# Side-chain replacements in a minibinder against an alpha-D-phosphohexomutase domain protein

The target is an alpha-D-phosphohexomutase alpha/beta/alpha domain-containing protein from the Patescibacteria group.

Target sequence, possibly a single domain: MKINSKIFKAYDVRGKYPEEINEEAVFEIVRRFSKIFRGKIVVGRDARLSSPSLYKAVLRGLRGEPKVKSKKLLYPLPPTLYPVGIITTPMLYFLVNHLKADGGIMVTASHNPKEYNGLKVVGKNARPISGLTIRKLVIK

Starting sequence of the 65-residue binder: MTLAETVQLKREYVAFAERLLAEMRRKGTGVYTAQAIRDMEEDLRLSRRELREYERALARQRAAQ

This is the structural model for those sequences.
Amino acid sequence: MKINSKIFKAYDVRGKYPEEINEEAVFEIVRRFSKIFRGKIVVGRDARLSSPSLYKAVLRGLRGEPKVKSKKLLYPLPPTLYPVGIITTPMLYFLVNHLKADGGIMVTASHNPKEYNGLKVVGKNARPISGLTIRKLVIK
Amino acid sequence: MTLAETVQLKREYVAFAERLLAEMRRKGTGVYTAQAIRDMEEDLRLSRRELREYERALARQRAAQ
Repeated sequence: MKINSKIFKAYDVRGKYPEEINEEAVFEIVRRFSKIFRGKIVVGRDARLSSPSLYKAVLRGLRGEPKVKSKKLLYPLPPTLYPVGIITTPMLYFLVNHLKADGGIMVTASHNPKEYNGLKVVGKNARPISGLTIRKLVIK
Repeated sequence: MTLAETVQLKREYVAFAERLLAEMRRKGTGVYTAQAIRDMEEDLRLSRRELREYERALARQRAAQ
């Protein structure tokens, strides 16, 4: 799976849909990144046309493989997901703090043109996680 | 997470956002930019609209049972 490294920005993950960012890329990014996401994870999206399918890909990636023969792959435990559907960025921050979640992911490109989409990722206390940090965990 | 739980979280956010906006307006542009206040107003408008949609979905779910 090849992921366009240009989508990893200083503050988020962002690119043109479907050429730079798409369901396969989002699934793989999140699957690889989810190794450090444990506990409670808030998952939301905005209302862009491509957001519903990308949101589903985020959820699939966080859930990991549905079943594995080896019991070792069930340890550590998969994250507990809070799929909240359509939200805003301030609501993402609120929910992460309110639920004492370990992080949150929102499918959004904020004010970018309509053909763009992306991922906003936060950790505990809704602290932003840089797209460059995500790149380091995903590309290597 | 159930639809009912999702609706409850959205209600809690809207209540929080209403309190925050009231505080921003009370302190005014001496503390918050006019743009920050307008951004919060738009956020609350969108969040209320989405809450109404989720509440309608919950009502439909309950009626189908």

The target's site runs from a strand (Y82, P83) through a loop (V84 to T88) to a largely hydrophobic helical face (P90, M91, F94, L95, H98, L99). The binder approaches it with two helices. All structures and binding outcomes here are computed, and none is measured.

Each mutant is compared with the parent, the best design so far, and its replacements carry forward only where stated. Replacements are always in the binder, and residues numbered 82 or higher are the target's.

1. Y13W enlarges a helix 1 tyrosine that lies against target P90, M91 and F94. Against the parent, this mutant loses heavily on predicted affinity. No reliable binding arrangement emerges, possibly because the indole is too large for the space.

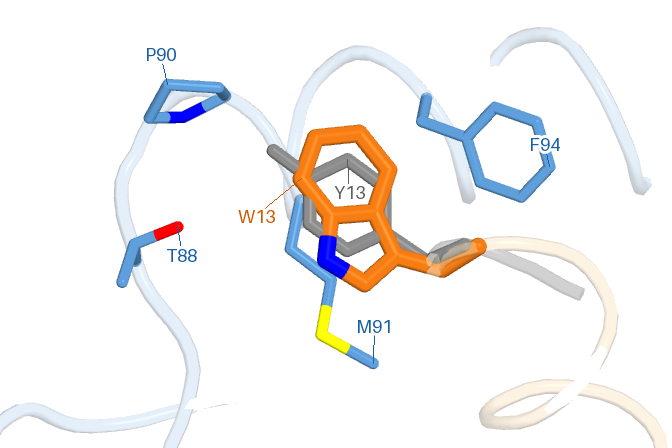
Y13W beside target P90, M91 and F94, with the old side chain gray, the new one orange and target residues blue. In every panel, a dashed line is a polar contact in that particular model; only those that persist from model to model count as bonds in the text.

2. Y54H changes a helix 2 tyrosine that hydrogen-bonds to the backbone of target I86. The result is a predicted affinity gain, and the mutant becomes the parent. H54 makes no lasting target contact, so the contacts do not explain the gain.

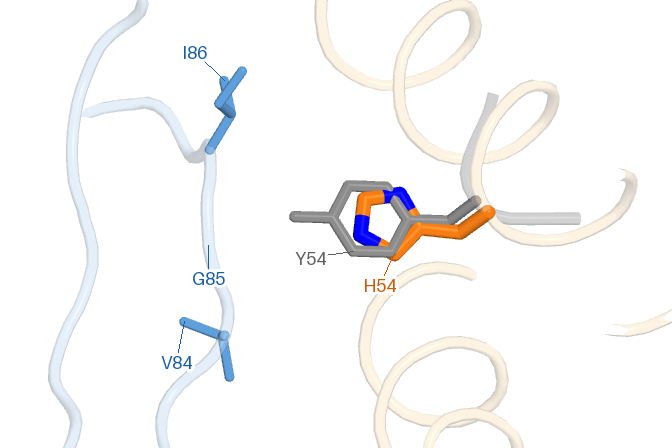
Y54H beside target V84, G85 and I86.

3. E12S shortens a helix 1 glutamate that touches target F94 and hydrogen-bonds to H98, while Y13E replaces the ring against P90, M91 and F94. With both introduced, the predicted verdict is severe impairment. The binder cannot be placed with confidence. A carboxylate probably suits that hydrophobic patch poorly, though neither replacement is isolated.

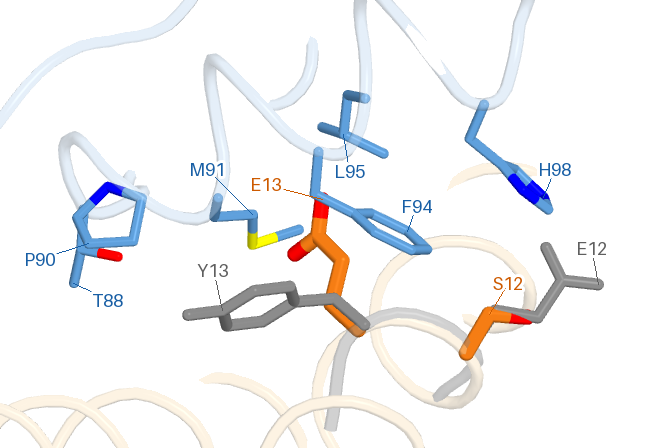
E12S and Y13E, laid onto the parent's pose, near target P90, M91, F94 and H98.

4. D43E lengthens a helix 2 aspartate that hydrogen-bonds to target T88 and rests against T88 and P90. The modelled interface binds far worse. E43 keeps those contacts, but binder K10 loses its hydrogen bond to the V84 backbone. The extra methylene may shift how the binder sits.

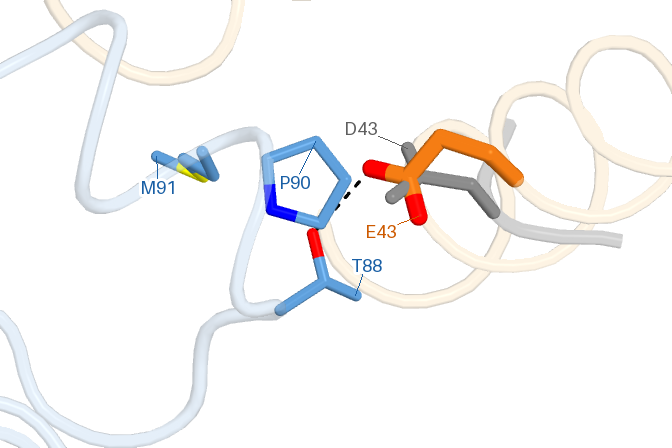
D43E beside target T88, P90 and M91.

5. E12L replaces the glutamate contacting target F94 and H98, and Y13F removes the hydroxyl from the ring against P90, M91 and F94. The mutant loses badly to the parent on predicted affinity, and its docking is uncertain. Either lost polar group could matter, since more hydrophobic character alone evidently does not suffice.

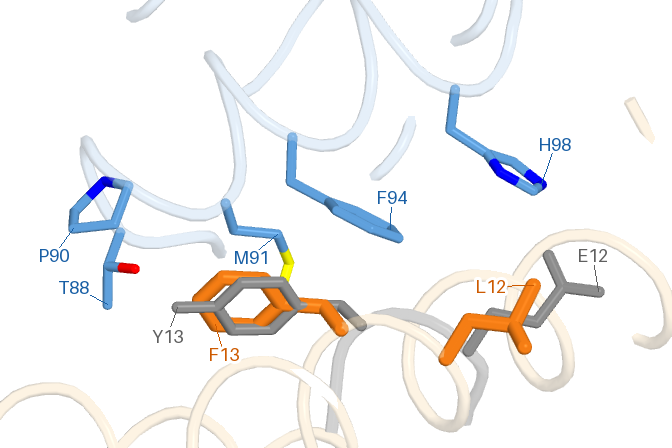
E12L and Y13F near target P90, M91, F94 and H98.

6. E50I replaces a helix 2 glutamate lying against target I86. Predicted affinity rises, and this mutant, which also carries H54, becomes the parent. I50 touches both I86 and I87, and binder H54 now reaches I86. A branched hydrocarbon probably matches these loop isoleucines better than a charged group does.

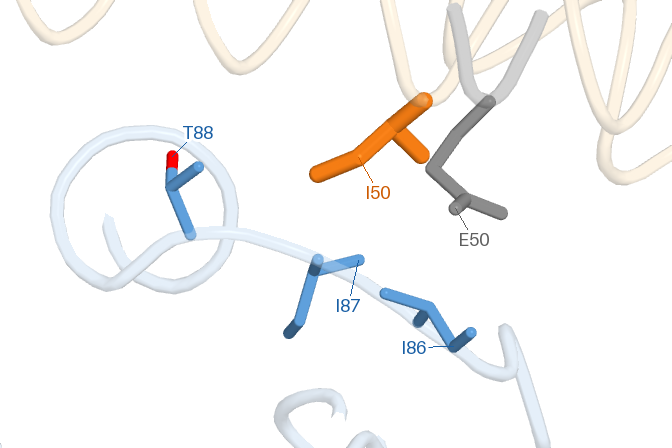
E50I beside target I86, I87 and T88.

7. M40Q puts an amide at a helix 2 position with no persistent target contact. The computed verdict is essentially no change. Q40 also stays clear of the target, which likely explains the indifference.

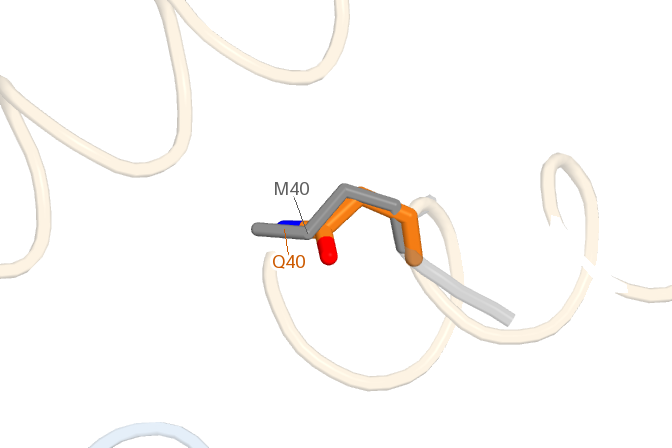
M40Q, with no target residue close enough to draw.

8. D43I replaces the aspartate that hydrogen-bonds to target T88 and touches P90, while L46S shortens a helix 2 leucine resting on T88. This interface is predicted to bind far worse. I43 keeps only the P90 contact, and S46 just grazes T88. Losing both the bond and the packing at T88 is the likely cause, with each share unknown.

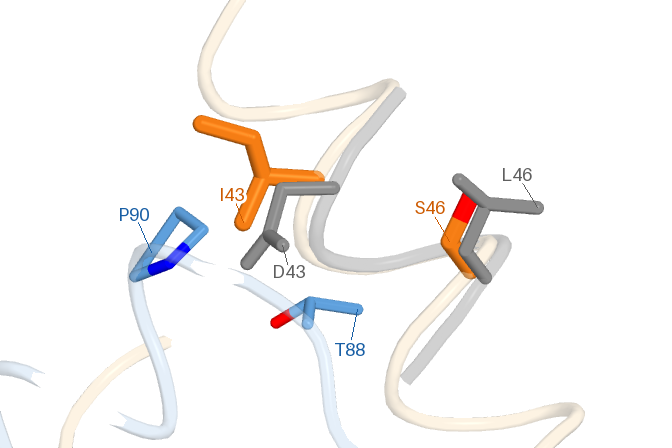
D43I and L46S beside target T88 and P90.

9. E53M changes a helix 2 glutamate that has no regular partner on the target. The mutant roughly ties with the parent on predicted affinity. M53 only brushes target I86, and binder K10 loses its bond to the I86 backbone, so small effects may cancel.

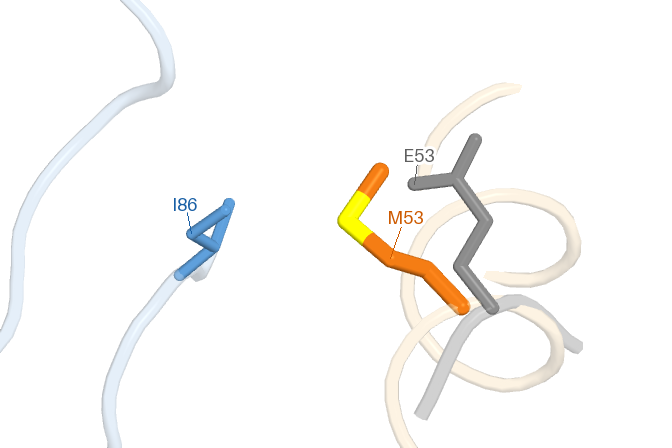
E53M beside target I86.

10. K10F replaces a helix 1 lysine that hydrogen-bonds to the backbone of target V84 and I86 and touches M91. F16Y adds a hydroxyl to the same helix's ring against F94. Together they give a predicted affinity loss. F10 lies against V84, I87 and M91, Y16 stays on F94, and binder H54 leaves I86. The new packing may not repay the lost backbone bonds, although Y16 could also contribute.

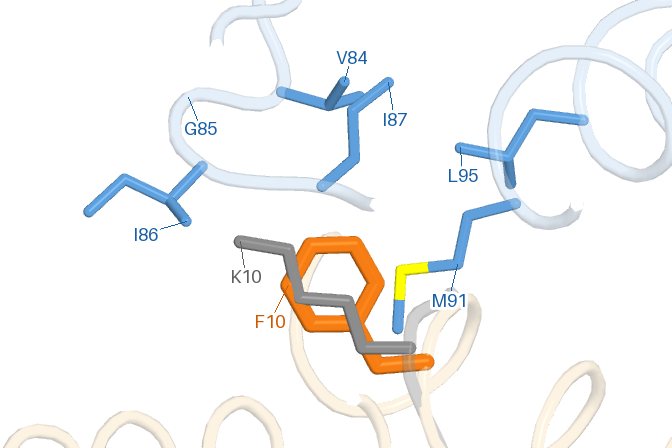
K10F near target V84, I86, I87 and M91.

11. E53M again replaces the uninvolved glutamate, now alongside H54Y, which restores tyrosine where histidine touches target I86. The predicted verdict is improvement, and both join I50 in the new parent. M53 and Y54 each pack against I86, and Y54 hydrogen-bonds to its backbone. Binder T6 gains a bond to the V84 backbone, while K10 loses its I86 bond and M91 contact. Since E53M alone ties, tyrosine probably contributes, by itself or with M53. The contrast with mutant 2 suggests that its value depends on its neighbours.

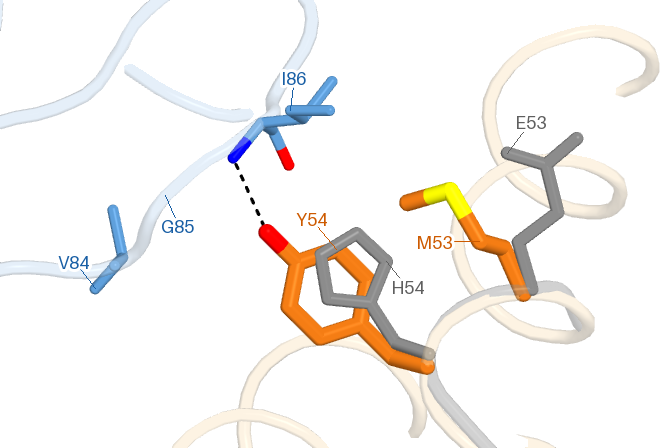
E53M and H54Y beside target V84, G85 and I86.

12. E12Q neutralizes the glutamate that touches target F94 and hydrogen-bonds to H98. The modelled interface binds about as well as before. Q12 preserves both contacts, suggesting that they need no negative charge.

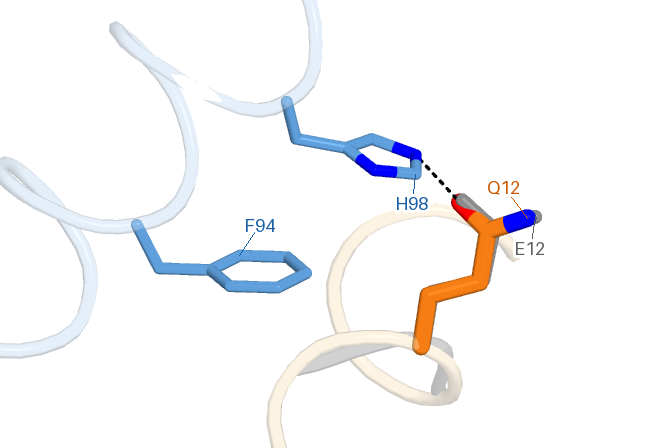
E12Q beside target F94 and H98.

13. I50V trims a carbon from the side chain against target I86 and I87. On predicted affinity, the mutant is about level with the parent. V50 keeps only I86, while binder K10 regains its I86 backbone bond, perhaps offsetting the lost packing.

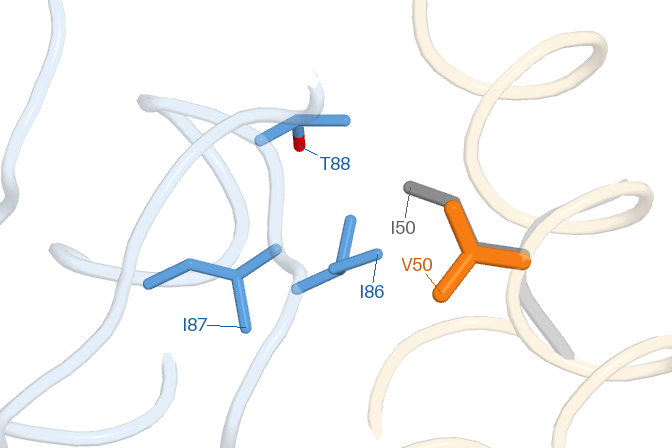
I50V beside target I86, I87 and T88.

14. K10Y replaces the lysine bonded to the target's V84 backbone, and S47K lengthens a helix 2 serine that skims T88 and M91. A large predicted affinity loss follows, with no dependable placement of the binder. Either larger side chain might crowd the interface.

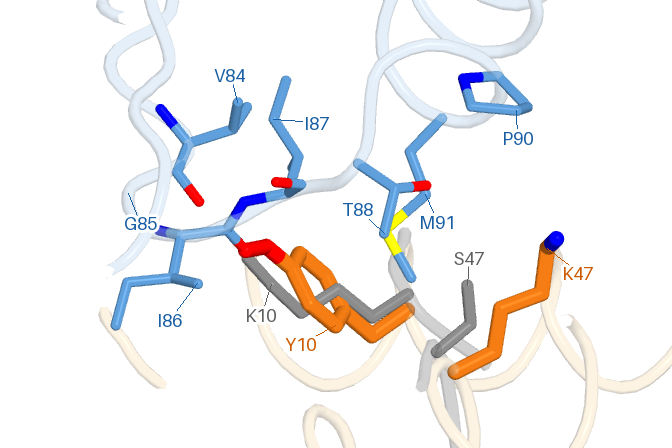
K10Y and S47K near target V84, I86, T88 and M91.

15. Y13M puts a flexible chain in place of the ring against target P90, M91 and F94, and I50V shortens the residue against I86 and I87. The computed verdict is severe impairment, and the bound arrangement is unresolved. Because I50V alone is tolerated, Y13M is the probable cause. Methionine may lack the shape or the hydroxyl that this patch favors.

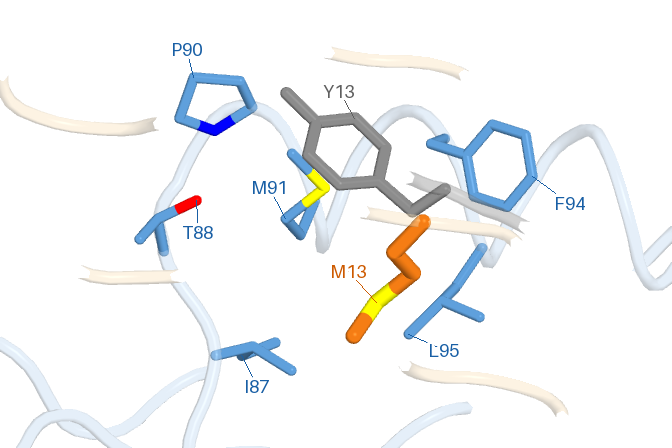
Y13M beside target P90, M91 and F94.

16. T6I replaces the helix 1 threonine bonded to the target's V84 backbone, while I50H changes the isoleucine against I86 and I87. The interface is expected to bind much as the parent's does. I6 rests on V84 and H50 on I86. Binder K10 switches its backbone bond from V84 to I86 and regains M91, which may compensate for the lost contacts.

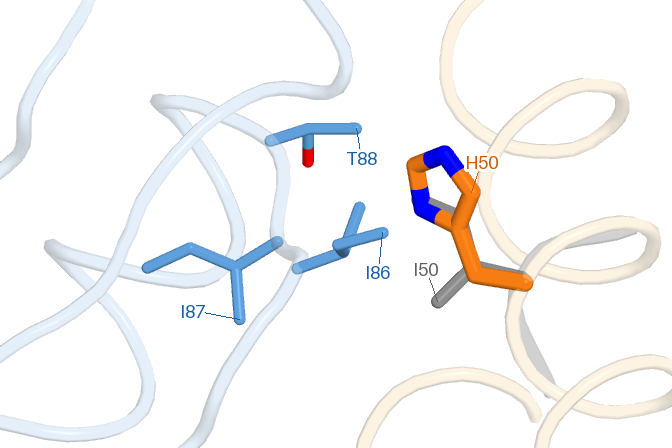
I50H beside target I86, I87 and T88.

17. D43T replaces the aspartate that hydrogen-bonds to target T88 and lies against T88 and P90. The mutant loses to the parent on predicted affinity. T43 retains only P90, while binder S47 picks up a bond to T88 and K10 touches M91. These additions apparently cannot substitute for the aspartate's hold on T88.

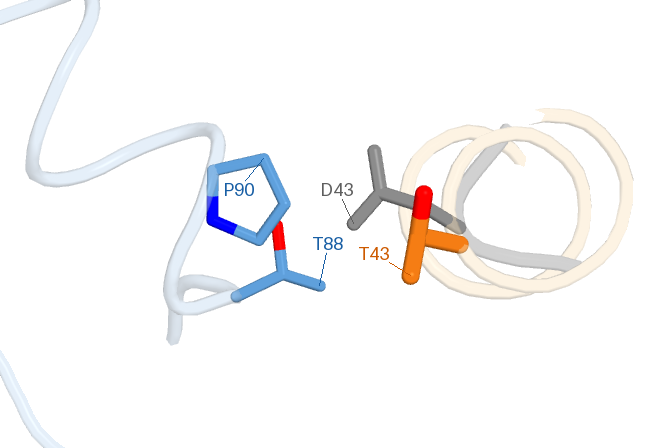
D43T beside target T88 and P90.

18. E23D shortens a helix 1 glutamate away from the interface. The result is approximate parity in predicted affinity. D23 likewise makes no sustained contact and keeps the charge, so the target probably senses little difference.

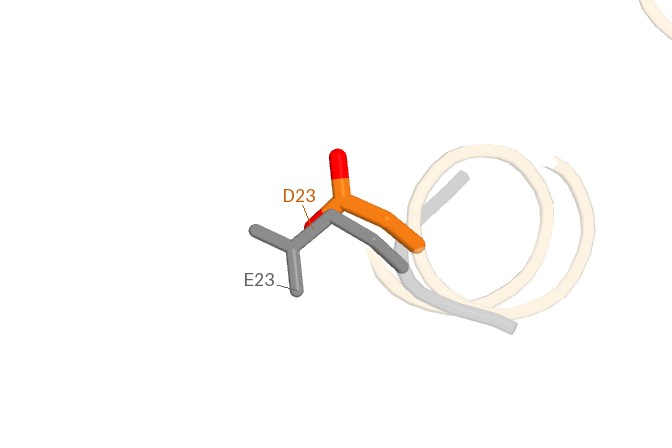
E23D, with no target residue near enough to show.

19. E12K reverses the charge of the residue touching target F94 and hydrogen-bonding to H98. The predicted verdict is no appreciable change. K12 lies against both without the hydrogen bond, suggesting that a long side chain's packing is enough here.

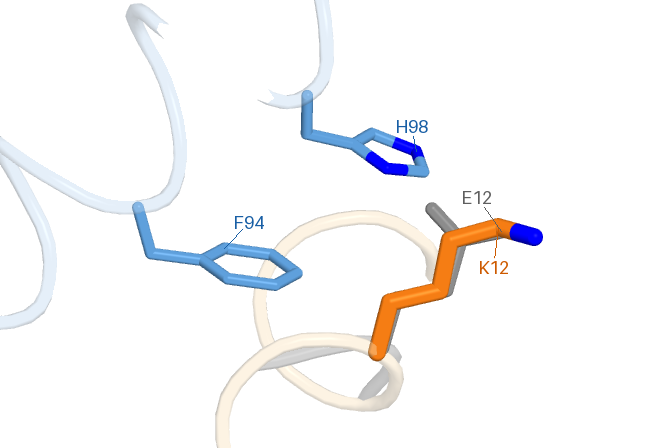
E12K beside target F94 and H98.

The best design overall is mutant 11, which has a confidently modelled interface and is predicted to bind far better than the start. With position 54 back to tyrosine, it differs from the start only by E50I and E53M.

Final sequence: MTLAETVQLKREYVAFAERLLAEMRRKGTGVYTAQAIRDMEEDLRLSRRILRMYERALARQRAAQ

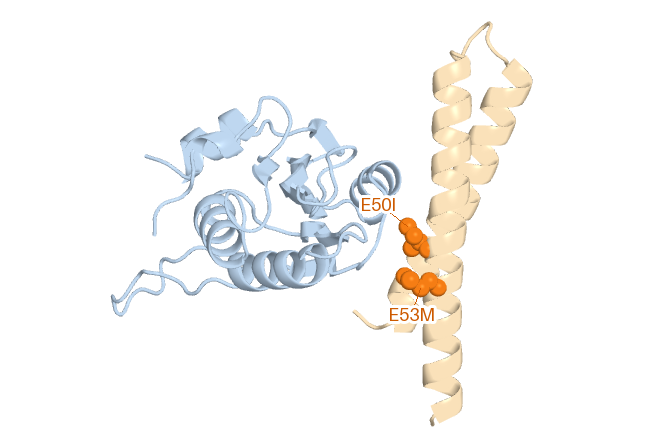
The final complex, with the target pale blue, the binder pale orange and the changed side chains, I50 and M53, as orange spheres.

The predictions favor a binder that covers target I86 and I87 with hydrophobic side chains while hydrogen-bonding to the loop's backbone. On helix 2, that means I50 with M53 and Y54 together. Position 50 also tolerates valine, or histidine alongside T6I. Target T88 and P90 favor aspartate at 43, apparently for both its length and its hydrogen bond, with L46 packing beside T88.

On helix 1, the predictions favor tyrosine at 13 against target P90, M91 and F94, since every mutant that changes it fares far worse. Lysine at 10 supplies a donor to the loop backbone, and position 12 accepts long polar side chains of either charge or none. Binder F16 on F94, L9 on L95 and L99, and M1 on Y82 to V84 complete the hydrophobic cover, though none is tested alone. The modelled results argue against replacing Y13 or D43 and, less firmly because only paired replacements test it, against an aromatic ring at 10.